The binder covers a surface of the ChrR-like cupin domain-containing protein from Pseudomonadota that is built around an exposed strand. Beside this strand lie loops bearing several nonpolar side chains and a helix with both charged and nonpolar residues. The binder is a nanobody (VHH) of 120 residues, and both chains are numbered sequentially, without an antibody numbering scheme. All structures and changes in binding described here come from computation, not experiment.

Target sequence: MSVMLCTAESQKTHGSAARDRITLPYPKFQKLDPIPWRPWVMDGVQYKLLSVNSRTGGFTCMLKVLPGVEAPIHHHLGAIEVMVMEGDICYEDADIGGPGDYMFEPAGDIHQPRTKAGCVLFCVFDGPIAGLAPDGSIAGIVDYKVMLEMAARDGVAEGVHR

Starting design: ELQLVESGGGLVQAGGSLTVSCAASGDLFSNFAVGWSRQAPGKERELVAEITVGGSTNYADTVKGRFTISRDNAKNTLYLQMNSLKPEDTAMYYCAAGFFSGSVGGYIHWGQGTQVTVSG

The two are predicted to dock like this:
């Protein structure tokens, strides 16, 4: 007998009245390979948007960074969690991350990551990020609304968890 | 979707003044750094002026003291006031928006441009 009983049956009925008043998406696996990479807010960086969080202003995405790219200096207003899926990435001096490595960046950090070989990252942004001007002021703000608009513009908003 | 549409270009005599405007669509104009770049025939596009979300401005040395950039977030509009115009200011002027400033590479949205021609 198969013990794998994943079915496409309708939602459970228990607690249905409470669930009707709270609109929650039914969890589903998102298949990422068919989603095309699209240019992001930085030269040499591409994205796939996975989910947004309207309460924090944050978002979760895959980022692909081309070889030799140095990201512009930016400030993130929430914490960022990064998992390296492919390639390498360096934030400081000789501290190089590779596949399977994890980085937690506390809120308020200002940094400029670099990559020699290029990389693919899984990133959870627990808040907006701010691009910086050369004088250190906030040039622009990337939040969940910007990411949704970009995904819609790029034809890749279907399936984004909200 | 953020769309940018320039207007106000035209022919003006040297020493004259002109205002170009850029109308933006959507609710997200206030999230962007915005600016003006120009491109003369056969030359690279150059950043002329920019204004950040925080209101900080930056100008190319060739226009400092003559050009003034401003933005009106309530009207989703960016302006460039150009005074003391010179023939070398002749170019297609492009409105741009992005999240990083200081260079053309920080801008990800571009308008179609408005031609400014300075004669005499």
């Amino acid at each position: 007998m198969s013990v794998m009983l994943c079915t496409a049956e309708s939602q459970k009925t228990h607690g249905s009245a409470a669930r009707d008043r709270i609109t929650l998406p039914y969890p589903k696996f998102q298949k990422l390979d068919p989603i095309p990479w699209r240019p992001w807010v930085m030269d040499g960086v591409q994205y796939k948007l996975l989910s947004v969080n309207s309460r924090t202003g944050g978002f979760t995405c895959m980022l692909k960074v081309l070889p030799g790219v140095e990201a512009p200096i930016h400030h993130h207003l929430g914490a960022i969690e990064v998992m390296v899926m492919e390639g390498d990435i360096c934030y400081e001096d000789a501290d190089i991350g590779g596949p399977g490595d994890y980085m937690f960046e506390p809120a308020g950090d200002i940094h400029q990551p670099r990559t020699k070989a290029g990389c693919v990252l899984f990133c959870v942004f627990d808040g907006p990020i701010a691009g910086l001007a050369p004088d250190g002021s906030i040039a622009g703000i990337v939040d969940y609304k910007v990411m949704l608009e970009m995904a819609a513009r790029d034809g890749v908003a279907e399936g984004v968890h909200r | 979707e953020l769309q940018l549409v320039e207007s106000g270009g035209g022919l003006v005599q040297a020493g004259g003044s002109l205002t170009v405007s850029c109308a933006a669509s959507g609710d997200l104009f206030s999230n962007f750094a915005v600016g003006w770049s120009r491109q003369a025939p056969g030359k690279e596009r150059e950043l002329v002026a920019e204004i950040t979300v925080g209101g900080s401005t930056n100008y190319a040395d060739t226009v400092k003291g003559r050009f003034t950039i401003s933005r009106d977030n309530a009207k989703n509009t960016l302006y460039l006031q150009m005074n003391s115009l010179k023939p070398e200011d002749t170019a297609m002027y492009y409105c741009a928006a992005g999240f990083f400033s200081g260079s053309v590479g920080g801008y990800i949205h571009w308008g179609q441009g408005t031609q400014v021609t300075v004669s005499g």

In the starting model, the binder's three complementarity-determining regions (CDRs) all form backbone hydrogen bonds with the target segment from Ile138 to Ile141. Each candidate carries one or more swaps made on the best design so far, called the parent.

## Candidate 1: I108T

The I108T variant's engagement with the target is predicted to fade sharply. In the parent, Ile108 of CDR3 only grazes target Trp40, Val41 and Arg153. Threonine keeps the branched shape but is smaller and more polar, so it may weaken nonpolar packing in this parent. The variant cannot be placed reliably on the target, and such light contacts do not explain so large a loss.

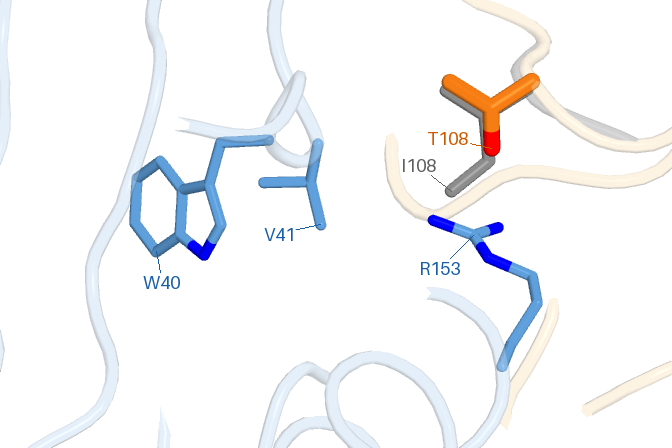
I108T laid onto the parent's pose, with the old side chain in gray, the new one in orange, and target Trp40, Val41 and Arg153 in blue. These views use one predicted model apiece and draw its polar contacts as dashes; the text goes by what most predictions agree on, which may be fewer bonds.

## Candidate 2: G105S

The G105S variant's computed affinity appears far lower than the parent's. Gly105 of CDR3 lies at the fringe of the interface, just reaching target Asp43, and the serine variant yields no dependable complex. Glycine allows backbone angles that other residues resist, so even a small side chain could distort the loop.

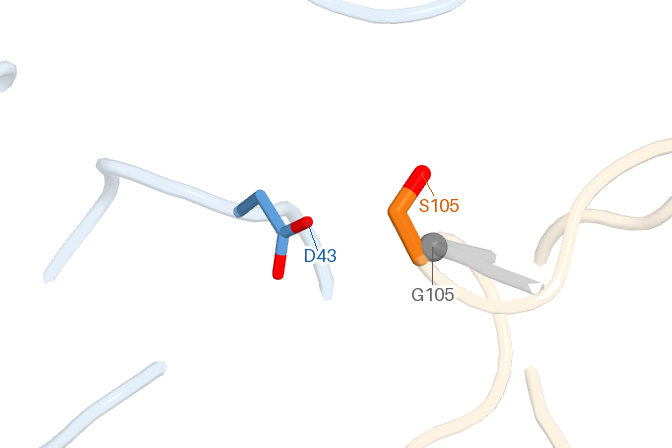
G105S laid onto the parent's pose, with target Asp43.

## Candidate 3: G105N

Under G105N, predicted affinity moves steeply downward. Asparagine could in principle donate a hydrogen bond to target Asp43, which the binder's glycine hardly touches, but no trustworthy arrangement emerges to support one. As with serine, the cost may lie in the shape of CDR3.

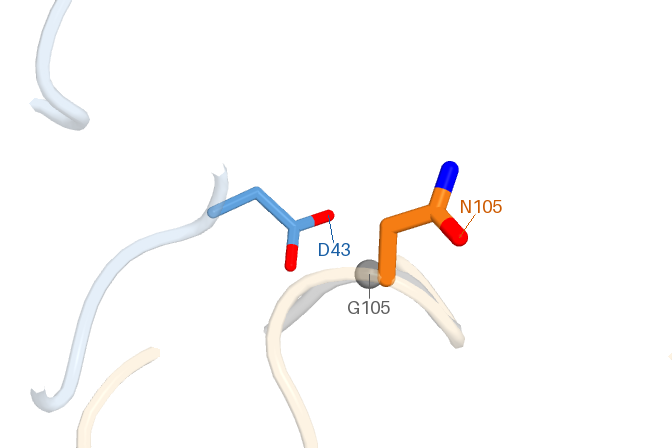
G105N overlaid on the parent's pose, with target Asp43.

## Candidate 4: G54R

G54R leaves modelled affinity greatly diminished relative to the parent. Gly54 of CDR2 shares a backbone hydrogen bond with target Ile138, whereas the arginine variant has no well-defined position on the target. A long, positively charged side chain may be hard to accommodate where the two backbones meet.

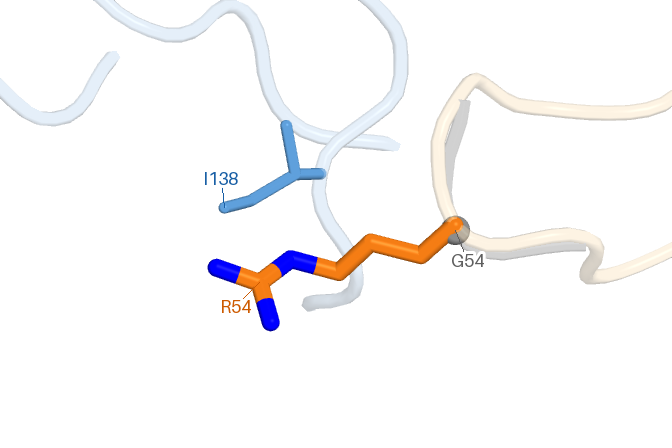
G54R laid onto the parent's pose, with target Ile138.

## Candidate 5: L28M

For the L28M variant, we would expect much weaker binding than the parent's. Leu28 of CDR1 rests against Lys145, Val146 and Glu149 of the target helix. Methionine is also nonpolar, but it is unbranched and more flexible, and may fit this surface less snugly. Its own contacts remain uncertain.

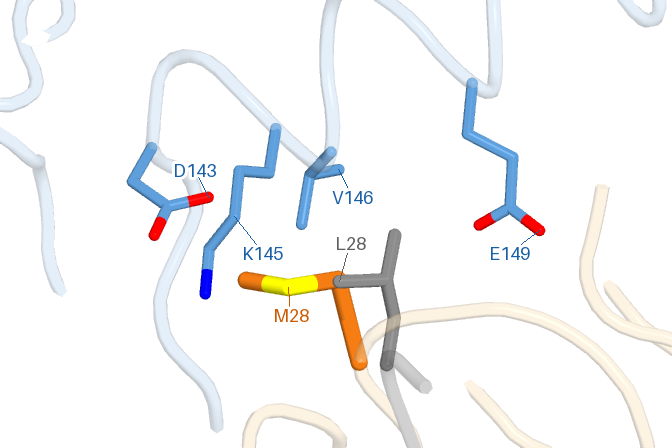
L28M overlaid on the parent's pose, with target Asp143, Lys145, Val146 and Glu149.

## Candidate 6: G105H

With G105H, predicted engagement falls away markedly. A bulky ring replaces the CDR3 glycine near target Asp43, and the binding geometry becomes unclear. Serine, asparagine and histidine all fare badly as single swaps, which suggests that the loss of glycine matters more than the choice of replacement.

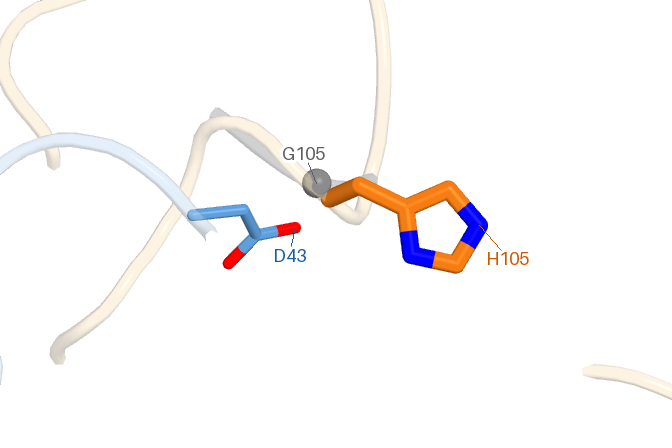
G105H laid onto the parent's pose, with target Asp43.

## Candidate 7: F99K+S101R

The modelled affinity of F99K+S101R seems far lower than the parent's. In CDR3, Phe99 packs against target Val41, Gly140, Ile141, Val142 and Val146 and shares a backbone hydrogen bond with Gly140. Binder Ser101 only skims target Leu132, Ala133, Pro134 and Ala139. No credible complex is found for the variant. Placing lysine's charge on a nonpolar patch is a plausible cause, although the arginine may also contribute.

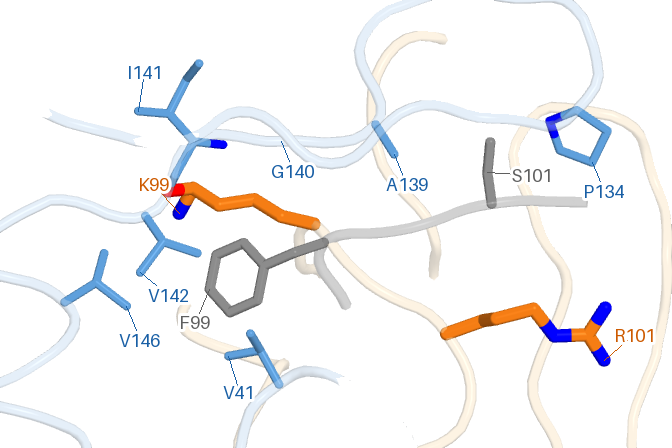
F99K+S101R, with target Val41, Pro134, Ala139, Gly140, Ile141, Val142 and Val146.

## Candidate 8: F99Y+G105N

Under F99Y+G105N, computed affinity moves downward. Binder Tyr99 keeps the phenylalanine's packing partners and its backbone bond to target Gly140, while binder Asn105 still only brushes target Asp43. Binder Ile108 also gains a backbone hydrogen bond to target Arg153. These contacts do not explain the decline. Because G105N alone fares worse than the pair, the loss cannot simply be assigned to the tyrosine's hydroxyl group.

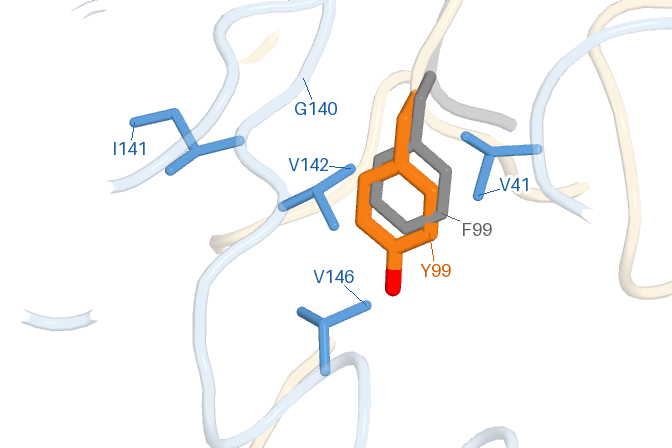
F99Y, with target Val41, Gly140, Ile141, Val142 and Val146.

## Candidate 9: F32L

F32L leaves predicted affinity severely reduced against the parent. Phe32 of CDR1 makes only glancing contact with target Ala139 and Gly140, yet the leucine variant cannot be positioned with confidence. The aromatic ring may instead support its own loop, whose neighbouring Asn31 and Ala33 both bond to the target strand.

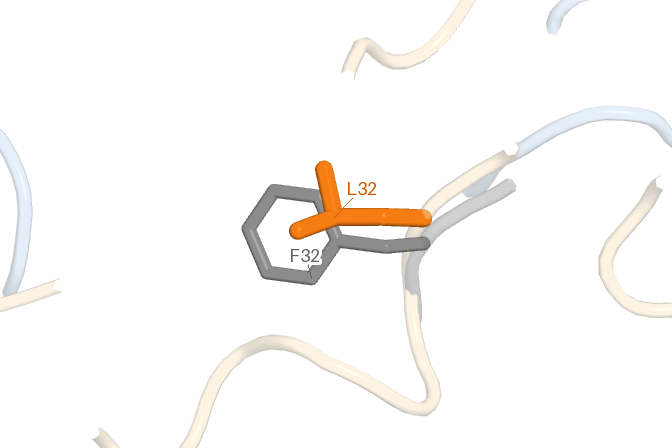
F32L, with no target residue close enough to be drawn.

## Candidate 10: N31S+F99K

We would expect N31S+F99K to bind far more weakly than the parent. Asn31 of CDR1 bonds to the backbone of target Ile141 through both its backbone and its side chain. It also hydrogen-bonds to target Asp143 and leans on Val146. Serine may be too short to maintain this network, while lysine again replaces the binder's well-packed Phe99. The new contacts are unresolved, and the two effects cannot be separated.

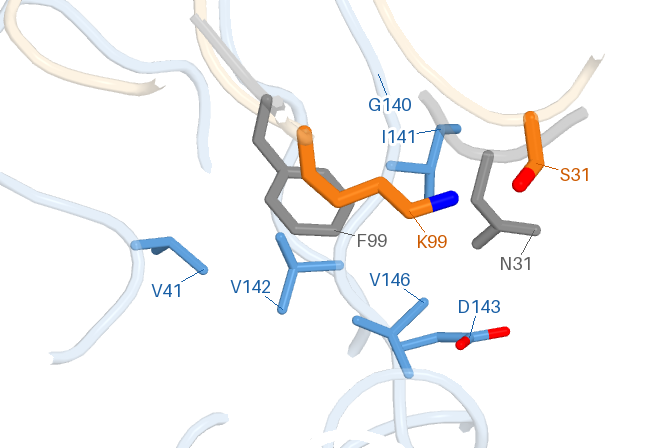
N31S+F99K, with target Val41, Gly140, Ile141, Val142, Asp143 and Val146.

## Candidate 11: L28I

The L28I variant's engagement is predicted to weaken greatly. The packing of binder Leu28 against target Lys145, Val146 and Glu149 gives way to an ill-defined complex. Isoleucine has the same size as leucine but branches closer to the backbone. Taken with L28M, this suggests that the helix surface is sensitive to shape as well as hydrophobicity.

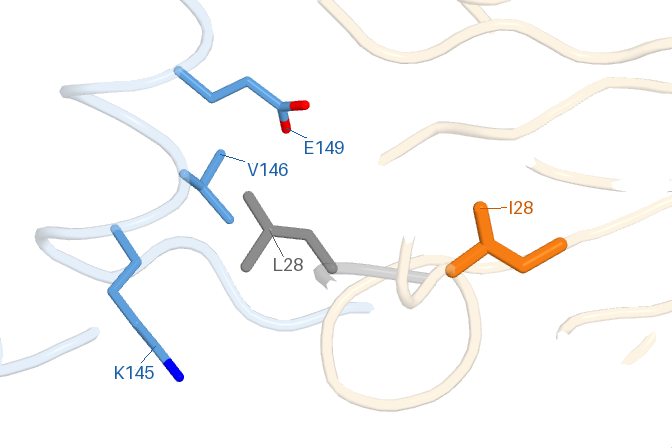
L28I laid onto the parent's pose, with target Lys145, Val146 and Glu149.

## Candidate 12: N31S+A33F

Compared with the parent, N31S+A33F appears to have a much lower computed affinity. Ala33 of CDR1 sits against target Ala139, and their backbones are hydrogen-bonded. A phenyl ring could push them apart, while serine could thin the bonds from binder position 31 to target Ile141 and Asp143. With no reliable structure for the variant, either swap or both may be responsible.

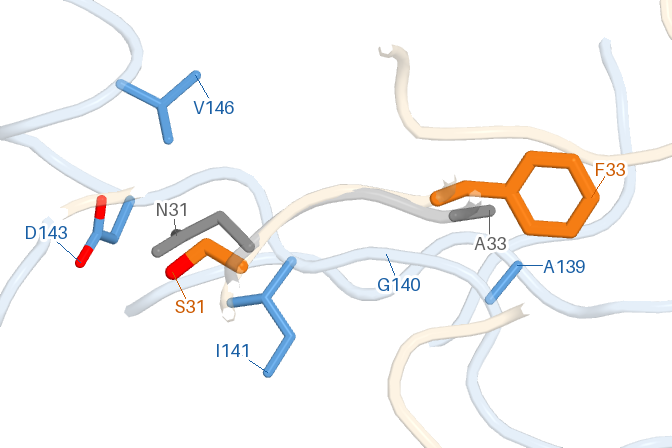
N31S+A33F, with target Ala139, Gly140, Ile141, Asp143 and Val146.

## Candidate 13: L28I+F100T

Under L28I+F100T, predicted affinity drops. Phe100 of CDR3 nestles among target Val41, Met42, Pro72, His74 and Gly131, a patch that threonine is probably too small to cover, and L28I alters the contact with the target helix. The pair nevertheless loses less than L28I alone, so the separate effect of F100T is unknown. The complex is too uncertain to explain the difference.

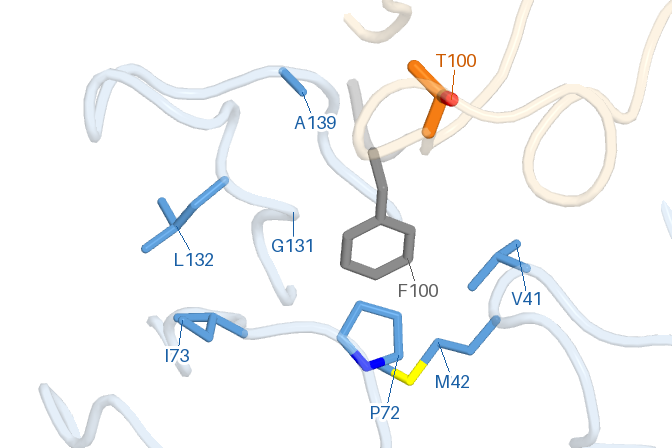
F100T, with target Val41, Met42, Pro72, Ile73, Gly131, Leu132 and Ala139.

## Candidate 14: N31Q

N31Q leaves computed affinity far below the parent's. Glutamine retains the amide with which binder Asn31 bonds to target Ile141 and Asp143, but carries it one carbon farther out. No convincing binding mode results, which suggests that these hydrogen bonds depend on asparagine's exact reach.

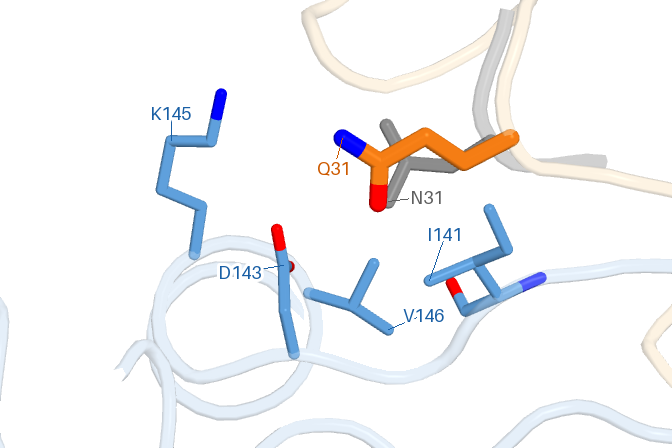
N31Q overlaid on the parent's pose, with target Ile141, Asp143, Lys145 and Val146.

## Candidate 15: G54E

For the G54E variant, we would expect much stronger binding than the parent's. Where glycine offers a bond between backbones, Glu54 of CDR2 packs against target Ser137 and Ile138 and hydrogen-bonds to the backbone of Ile138. The adjacent binder Val53 also gains packing against Ile138. A closer fit along this target loop probably accounts for the gain. Added bulk alone seems insufficient, given the outcome with arginine. The G54E variant becomes the parent.

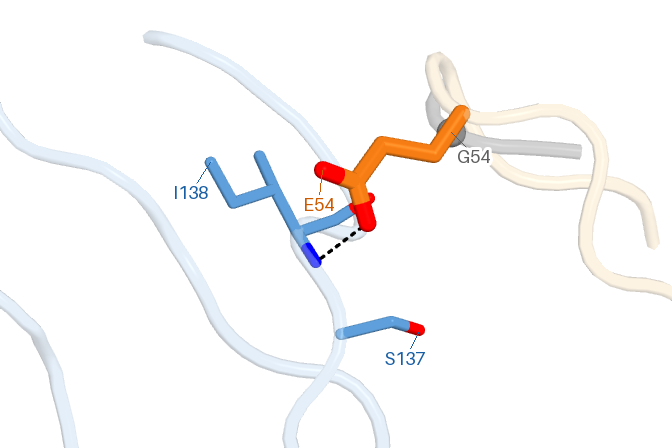
G54E, with target Ser137 and Ile138.

## Candidate 16: S56K+G102M

With S56K+G102M, engagement is predicted to fade relative to the new parent. In CDR2, the hydrogen bond from Ser56 to target Asp135 becomes a lysine salt bridge. In CDR3, Gly102 lightly touches target Pro134, whereas Met102 finds no lasting partner. Binder His109 also loses its packing against target Arg153. Surface salt bridges often contribute little because water competes for both charges, and this one may not offset the other changes.

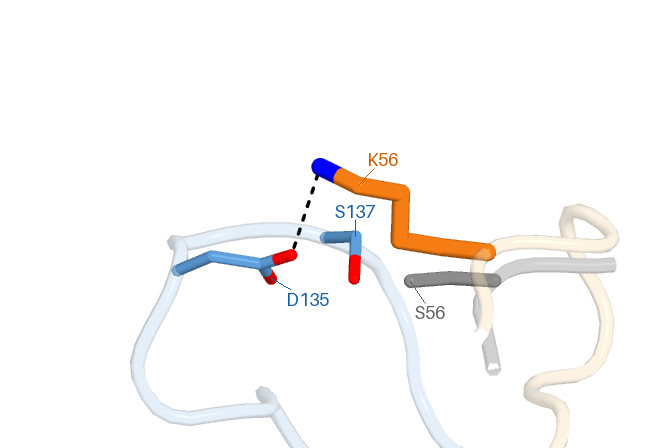
S56K, with target Asp135 and Ser137.

## Candidate 17: F99W

The F99W variant's modelled affinity seems far lower than the parent's. Binder Trp99 still contacts target Val41, Ile141, Val142 and Val146 and keeps the backbone bond to Gly140, but no longer packs against that glycine. Binder Val53 also loses its contact with target Ile138. The larger ring may shift the binder along the strand enough to loosen CDR2.

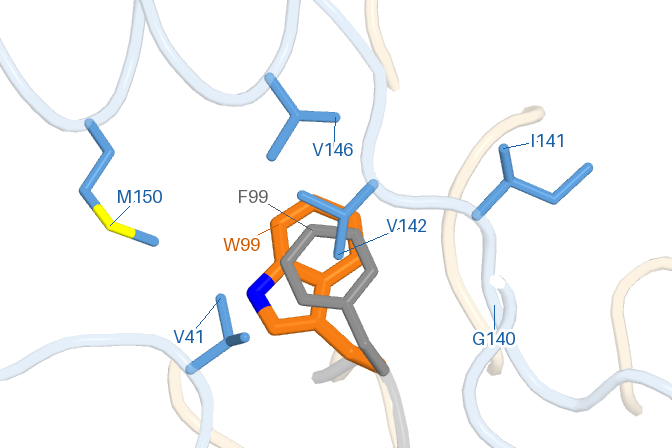
F99W, with target Val41, Gly140, Ile141, Val142, Val146 and Met150.

## Candidate 18: V34M+I108T

Under V34M+I108T, predicted affinity moves upward. Position 34 of CDR1 has no persistent target contact as either valine or methionine. Binder Ile108 only grazes target Trp40, Val41, Met150 and Arg153, whereas Thr108 forms a backbone hydrogen bond to Arg153, and binder His109 gains a hydrogen bond to target Glu149. In exchange, binder Glu1 loses its backbone bond to target Glu149, and binder Leu28 and Ser101 stop packing against target Val146 and Ala133, respectively.

Since I108T alone is strongly unfavorable in the starting design, its effect seems to depend on context. Met34 may adjust the binder's internal packing, or Glu54 may steady the complex, but no candidate separates these possibilities. Both swaps are carried forward.

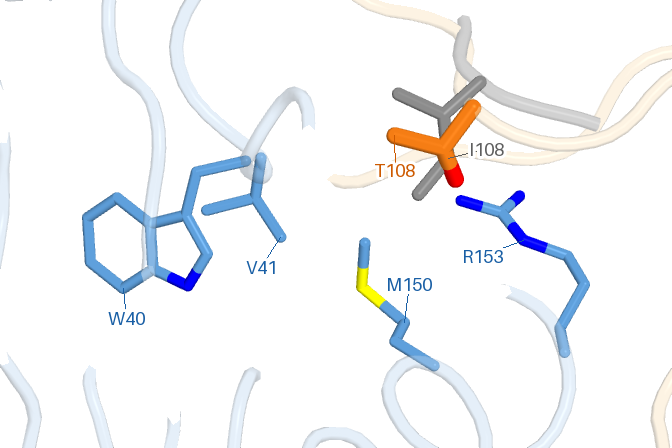
I108T, with target Trp40, Val41, Met150 and Arg153.

## The resulting design

The best design is V34M+G54E+I108T. It is predicted to bind far better than the starting design, and its interface is modelled with confidence.

Final design: ELQLVESGGGLVQAGGSLTVSCAASGDLFSNFAMGWSRQAPGKERELVAEITVEGSTNYADTVKGRFTISRDNAKNTLYLQMNSLKPEDTAMYYCAAGFFSGSVGGYTHWGQGTQVTVSG

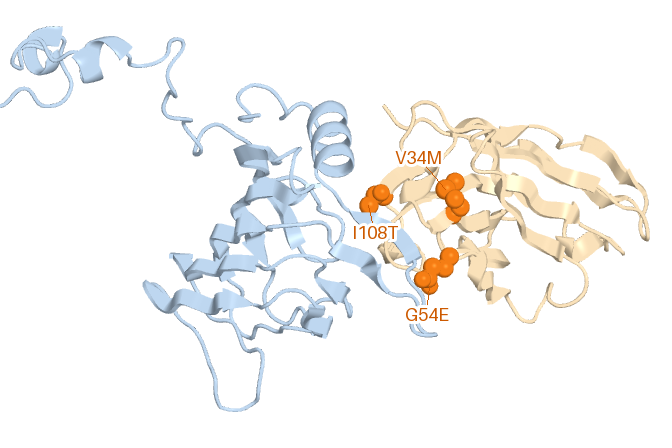
The whole final complex, with the target in pale blue, the binder in pale orange, and the side chains changed by V34M+G54E+I108T as orange spheres.

The predictions favor a binder that follows the target backbone from Ile138 to Ile141, with hydrogen bonds from binder positions 31, 33, 53, 54 and 99. Along this stretch they favor asparagine's short amide at 31, probably a small residue at 33, and glutamate over glycine or arginine at 54. Binder Phe99 and Phe100 cover the largely nonpolar patches around target Val41. Tryptophan appears too large at 99, while the other replacements of these rings occur only in pairs, none of them an improvement.

At the target helix, the preferred binder has leucine at 28 and hydrogen bonds from Thr108 and His109 to target Arg153, with His109 also reaching Glu149. That threonine is supported only alongside binder Met34 and Glu54. The predictions argue against replacing binder Phe32 or Gly105, however slight their contacts, and against assuming that a conservative swap at binder Leu28 or Asn31 is harmless.